Designing a nanobody against a streptococcal peptidase

A leucine on one of the target's helices sits at the center of this site, with isoleucines beside it and acidic residues farther out. The target is a peptidase from Streptococcus, possibly a single domain of it, and the binder is a 124-residue nanobody. Every structure and binding effect here is computed, not measured.

Target sequence: MLKYDKQIRLVIEKNIDLQYDINTIGVLDILTDYGIDSLKYISIIIALEDYFDIKIPDNYLDFSKSNTIQKLNLILEKLL

Starting nanobody: DVQLVESGGGLVQPGGSLRLSCAASGFWFGIRFMSWFRQAPGKEREFIGAISWRTGSIYYAVSEKGRFTISRDNSKNTLYLQMNSLRPEDTAVYYCAAIARVGSKSNPHTRAYWGQGTLVTVSS

In silico complex, binder last:
Amino acid sequence: MLKYDKQIRLVIEKNIDLQYDINTIGVLDILTDYGIDSLKYISIIIALEDYFDIKIPDNYLDFSKSNTIQKLNLILEKLL
Amino acid sequence: DVQLVESGGGLVQPGGSLRLSCAASGFWFGIRFMSWFRQAPGKEREFIGAISWRTGSIYYAVSEKGRFTISRDNSKNTLYLQMNSLRPEDTAVYYCAAIARVGSKSNPHTRAYWGQGTLVTVSS
């Protein structure tokens, strides 16, 4: 289990209106396959900053279509 | 309701500069961030960068190599994109977008607002 798995899922659920139960998304699943486009991904990043009271540097962010919960967890492990 | 109006587009020679503006009007209390996107002919819409409205933190797409600068003027609710060293590949329609949080804390929703875009053409 990833260190921040529950917190990441909570943040996504509270800030993104998904048609899916957030707990059906695997940690290696590509988020864009679940309707999380670039705008929604940015919203998640900003919501994570608010939740953890941190600033995520630009060089940790990848706005490609390959983002996953695992990648978000790796970012948080580096900053927390 | 939020309205976004982009301006400042036009024809510019390679190596030139342009400053785009995005004026936000209407009821903009709930805005979480504003962002710039662009869409070149035949390509998918591309993220350029965003600014958190609460903190002022600015994020750029990794592909941007420091030629573009995002800023804002809170007194005018205006987002800016300064574009320098323009290349023909920068030719696109540039869009301003905002995400606002609506609903309650127990059932929050986000809503996206888009401007109509401003055309930038970089050609000799």

Numbering is sequential along each chain, with no antibody scheme. That leucine, Leu39, initially meets the nanobody's Phe33, Phe37, Ala97, Ile99 and Trp114. Each candidate makes substitutions in the parent, the best nanobody so far, within its binding loops, CDR1 to CDR3.

What follows from Ile99 to Leu and His109 to Arg, both in CDR3? Predicted binding is essentially unchanged, and the parent stays. The nanobody shifts, with Leu99 reaching target Ile42 as well as Leu39, and Arg109 grazing target Lys14 and Asn15. Binder Phe33 leaves Leu39, so gains and losses may cancel.

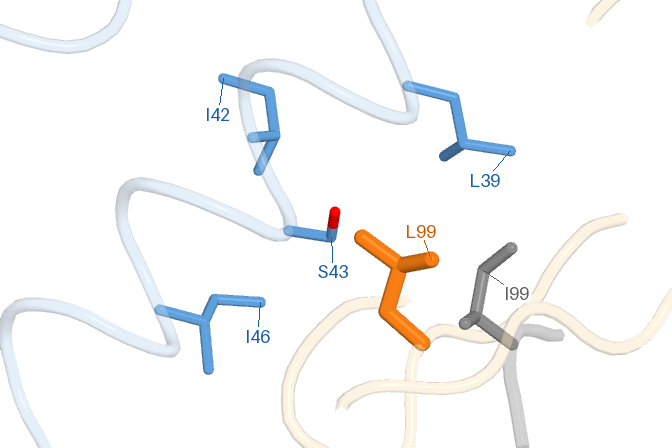
Ile99 to Leu near target Leu39 and Ile42, with the old side chain gray, the new one orange and target residues blue. Only one of the repeated predictions is pictured each time, with dashes for its possible hydrogen bonds; some don't hold up in repeat predictions, and the text doesn't count them.

How about Tyr59 to Arg in CDR2 with Ala97 to Leu in CDR3? The pair is predicted to impair binding, and no reliable placement emerges. In the parent, Tyr59 hydrogen-bonds to target Glu49 and rests against Asp58 and Leu61. Losing that ring or crowding target Leu39 could be responsible.

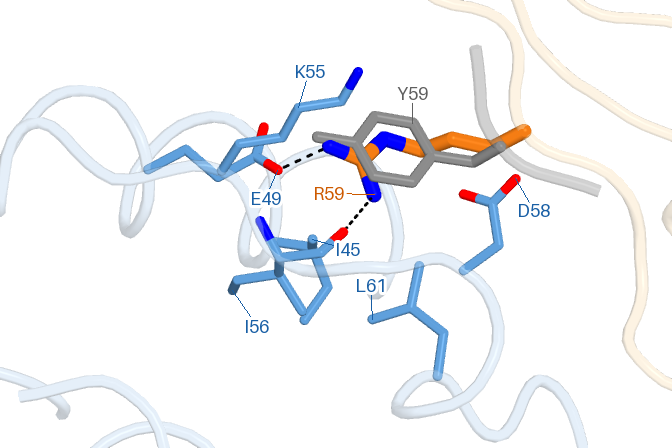
Tyr59 to Arg near target Glu49, Asp58 and Leu61.

What do Tyr59 to Gly and, in CDR3, Thr110 to Arg do? Predicted binding is reduced, with the pose uncertain. Glycine has no side chain to offer target Glu49 or Leu61, while arginine adds bulk where threonine only brushes target Asn15 and Ser43.

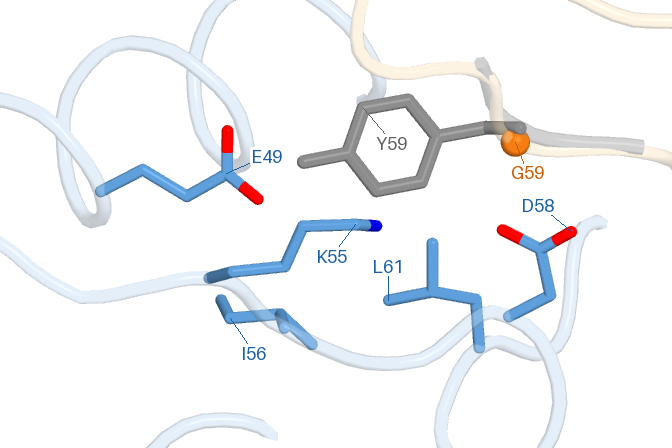
Tyr59 to Gly, overlaid on the parent's pose, near target Glu49 and Leu61.

What happens with Phe33 to Ile and Ser35 to Leu in CDR1? Predicted binding is about the same, so neither is kept. Ile33 retains target Ile42 and Ile46 but loses Leu39 and Ser43. Leu35 covers Leu39 and Ile42, where serine hardly reaches Leu39, perhaps compensating for the missing ring.

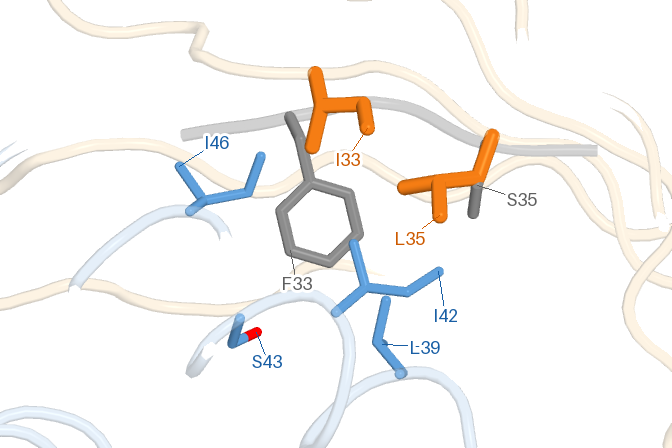
Phe33 to Ile and Ser35 to Leu near target Leu39, Ile42 and Ile46.

How does Ile58 to Leu in CDR2 fare with Thr110 to Gln? This candidate is predicted to strengthen binding greatly and becomes the parent. The longer glutamine turns a glancing contact with target Asn15 into a hydrogen bond, while residue 58 remains peripheral. Binder Arg32 gains hydrogen bonds to target Ser43, though Tyr59 loses some packing. The new bonds may explain the gain, but neither substitution is tested alone.

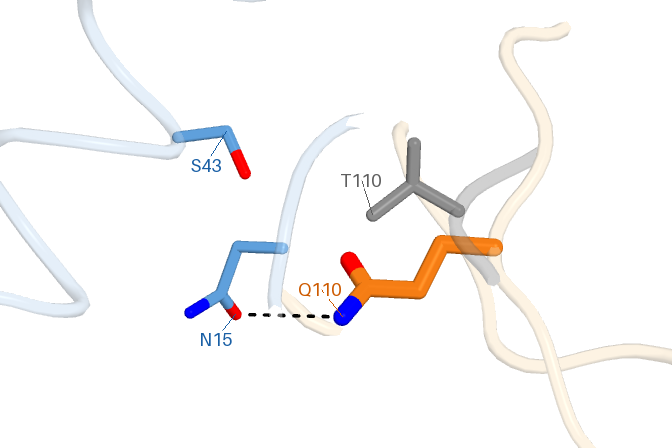
Thr110 to Gln near target Asn15 and Ser43.

What comes of Phe33 to Leu with Ala97 to Asp? The calculation strongly disfavors them and finds no dependable pose. The parent's Phe33 spans target Leu39, Ile42, Ser43 and Ile46, and Ala97 touches Leu39. Leucine offers less surface, and burying aspartate's charge against Leu39 is probably costly.

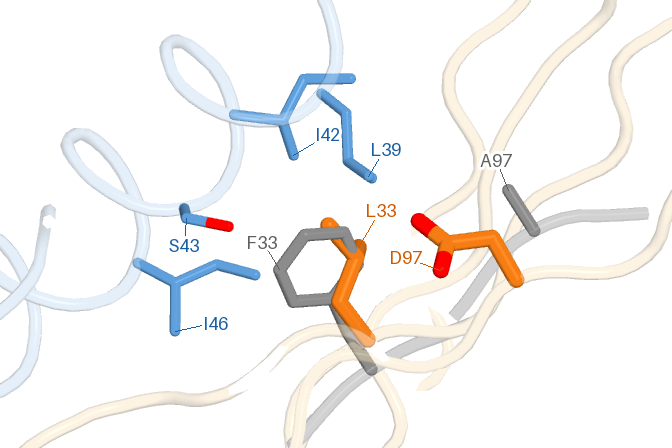
Phe33 to Leu and Ala97 to Asp near target Leu39, Ile42 and Ile46.

And Arg32 to Glu in CDR1 with Ala97 to Asp? Predicted binding is sharply reduced, again without a settled pose. Glutamate reverses the charge of a side chain that hydrogen-bonds to target Ser43. Asp97 is shared with the previous candidate, which casts suspicion on it without isolating its effect.

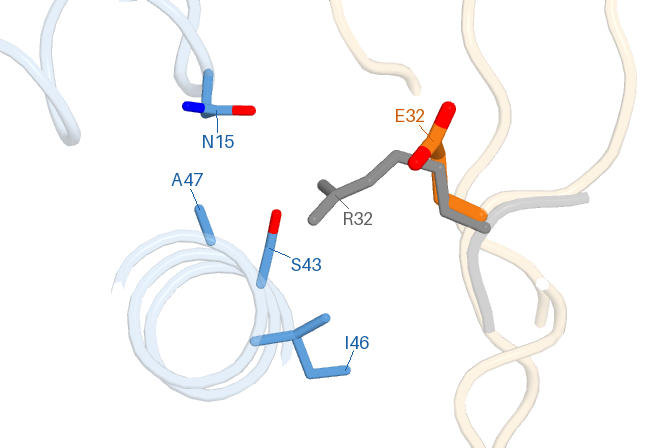
Arg32 to Glu near target Asn15 and Ser43.

What about Asn107 to Gly and His109 to Lys in CDR3? They are predicted to improve binding, and both carry forward. Neither old residue contacts the target steadily, nor does Gly107, and Lys109 only skims target Asp17. Elsewhere, binder Phe47 and Tyr59 settle against target Leu61, while binder Glu44 loses its salt bridge to Lys65. The local contacts do not readily explain the gain.

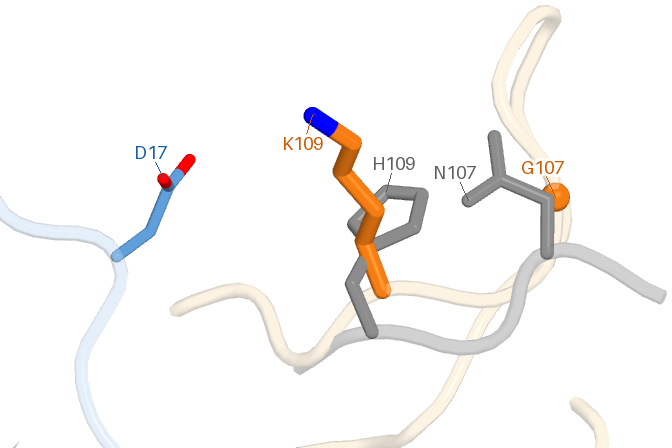
Asn107 to Gly and His109 to Lys, shown with target Asp17.

What is the effect of Ser52 to Lys in CDR2 with Gln110 to Asn? This candidate is favored by the calculation and becomes the parent. Where serine makes no lasting contact, Lys52 lies along target Ile46 and forms a salt bridge with Asp50, which binder Arg54 releases. The shorter Asn110 loses the hydrogen bond to target Asn15, and binder Arg32 now bonds to Asn15 instead of Ser43. Lysine's hydrocarbon stem and charged tip plausibly suit this boundary between nonpolar and acidic surfaces.

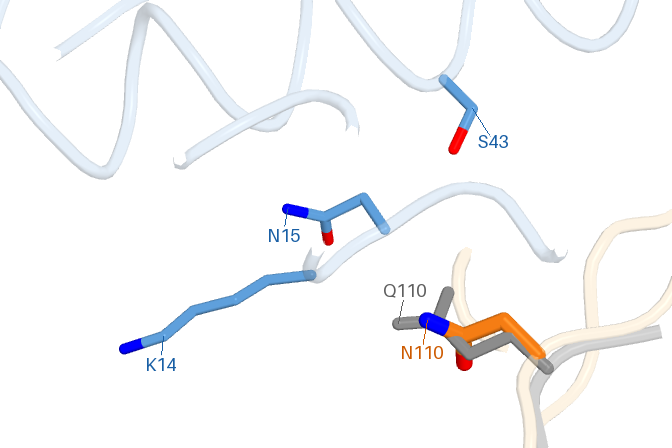
Gln110 to Asn near target Lys14, Asn15 and Ser43.

How do Arg32 to Gly and Tyr59 to Phe compare with the parent? They are predicted to weaken binding greatly. Phe59 keeps the packing against target Ile46, Glu49 and Leu61 and adds Ile45, but lacks the hydroxyl that bonds to Glu49. Gly32 gives up the bond to target Asn15. Either polar loss may matter.

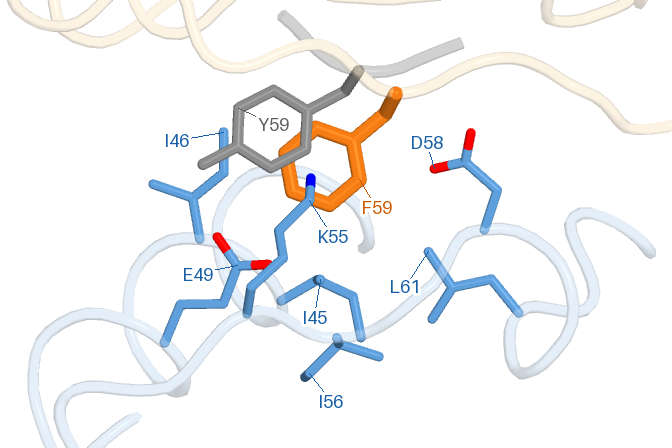
Tyr59 to Phe near target Ile45, Ile46, Glu49 and Leu61.

What happens with Phe33 to Trp and Asn110 to Arg? Predicted binding is much reduced, and the pose is unresolved. Tryptophan may be too large for phenylalanine's place against target Ile42 and Ile46. Alternatively, arginine may fit poorly where asparagine lightly meets target Lys14, Asn15 and Asp17.

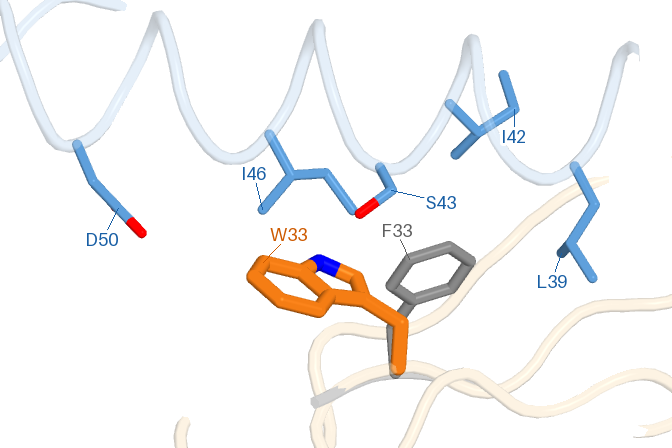
Phe33 to Trp, overlaid on the parent's pose, near target Leu39, Ile42 and Ile46.

What do Arg32 to Ala and Lys52 to Glu bring? They are strongly disfavored by the calculation. The salt bridge to target Asp50 gives way to neighboring negative charges, and Ala32 cannot reach target Asn15. Repulsion is a likely contributor, consistent with the earlier result for Lys52.

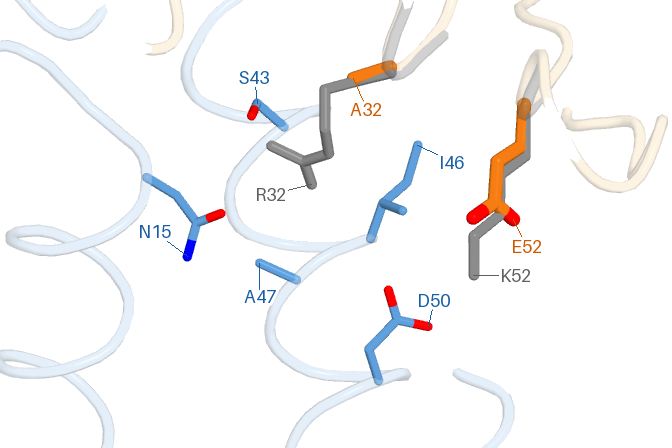
Arg32 to Ala and Lys52 to Glu near target Asn15, Ile46 and Asp50.

How about Ser35 to Glu with Tyr59 to Ser? The pair is predicted to impair binding severely, leaving no trustworthy pose. Serine is probably too small to replace tyrosine against target Ile46, Glu49 and Leu61, and Glu35 would bring a charge close to the target's nonpolar Leu39.

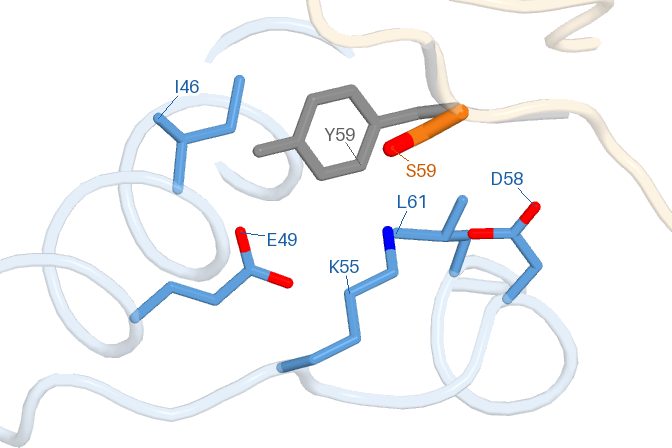
Tyr59 to Ser, overlaid on the parent's pose, near target Ile46, Glu49 and Leu61.

What follows from Ser35 to Ile and Leu58 to His? Predicted binding is greatly reduced. Ile35 meets target Leu39 more fully than serine does, and His58 keeps a faint contact with target Lys55 but loses Asp58. The nanobody shifts, and its Phe33 leaves target Ile42 and Ser43. Isoleucine branches nearer the backbone than the leucine tolerated earlier and may disturb the neighboring ring, though His58 could also contribute.

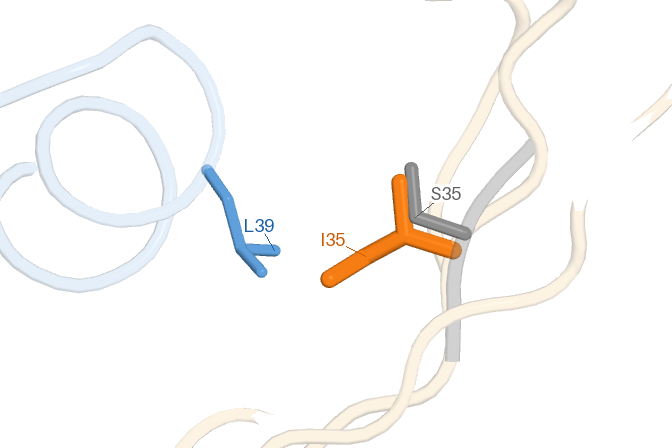
Ser35 to Ile near target Leu39.

How does Tyr59 to Trp fare with Asn110 to Asp? The candidate is predicted to weaken binding. Trp59 keeps tyrosine's packing but trades the hydrogen bond with target Glu49 for one to the backbone of Ile56. Asp110, unlike asparagine, bonds to target Ser43 and the backbone of Asn15, while binder Arg32 loses its hold on Asn15. With new salt bridges also appearing, the contacts do not explain the decline.

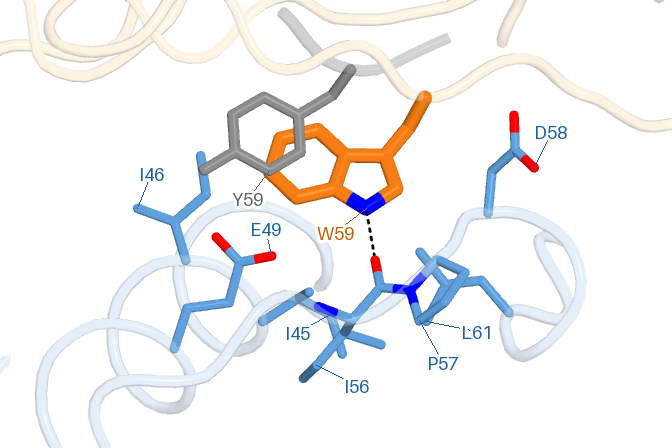
Tyr59 to Trp near target Glu49, Ile56 and Leu61.

What comes of Arg32 to Leu with Ile99 to Glu? The pair is disfavored by the calculation. Leu32 loses the bond to target Asn15. Glu99 still lies against target Leu39 and adds a hydrogen bond to Ser43, but that may not repay the cost of putting a charge on nonpolar surface.

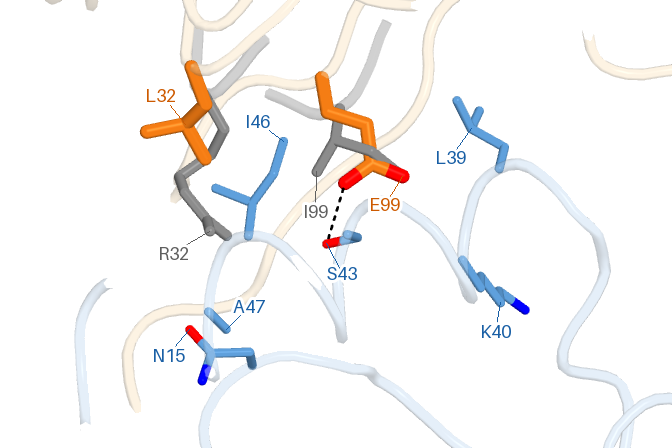
Arg32 to Leu and Ile99 to Glu near target Asn15, Leu39 and Ser43.

Which design is best overall? It carries Ser52 to Lys, Ile58 to Leu, Asn107 to Gly, His109 to Lys and Thr110 to Asn. Predicted binding is greatly improved over the start, and the interface is modelled with confidence.

Final nanobody: DVQLVESGGGLVQPGGSLRLSCAASGFWFGIRFMSWFRQAPGKEREFIGAIKWRTGSLYYAVSEKGRFTISRDNSKNTLYLQMNSLRPEDTAVYYCAAIARVGSKSGPKNRAYWGQGTLVTVSS

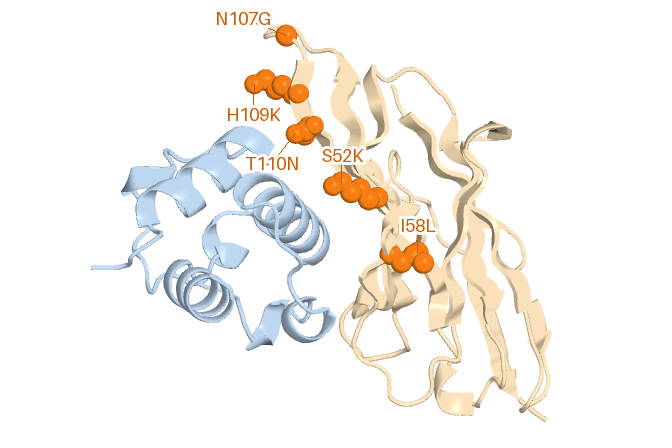
The final complex, with the target pale blue, the binder pale orange and side chains that differ from the start as orange spheres.

What does this target want from a binder? Because substitutions come in pairs, preferences at single positions are inferences. The predictions favor a nonpolar cover for target Leu39 and its helix, built from binder Phe33, Phe37, Phe47, Ala97, Ile99 and Trp114. Around it, they favor Lys52 opposite target Asp50, Tyr59 with its ring on target Ile46 and Leu61 and its hydroxyl at Glu49, and Arg32 bonding to target Asn15, with a neutral amide nearby at binder position 110.

The predictions disfavor acidic side chains facing target Leu39 or Asp50, and every candidate that replaces binder Arg32 or Tyr59. They tolerate some nonpolar exchanges in the center, but extra bulk or extra contacts alone do not ensure stronger predicted binding.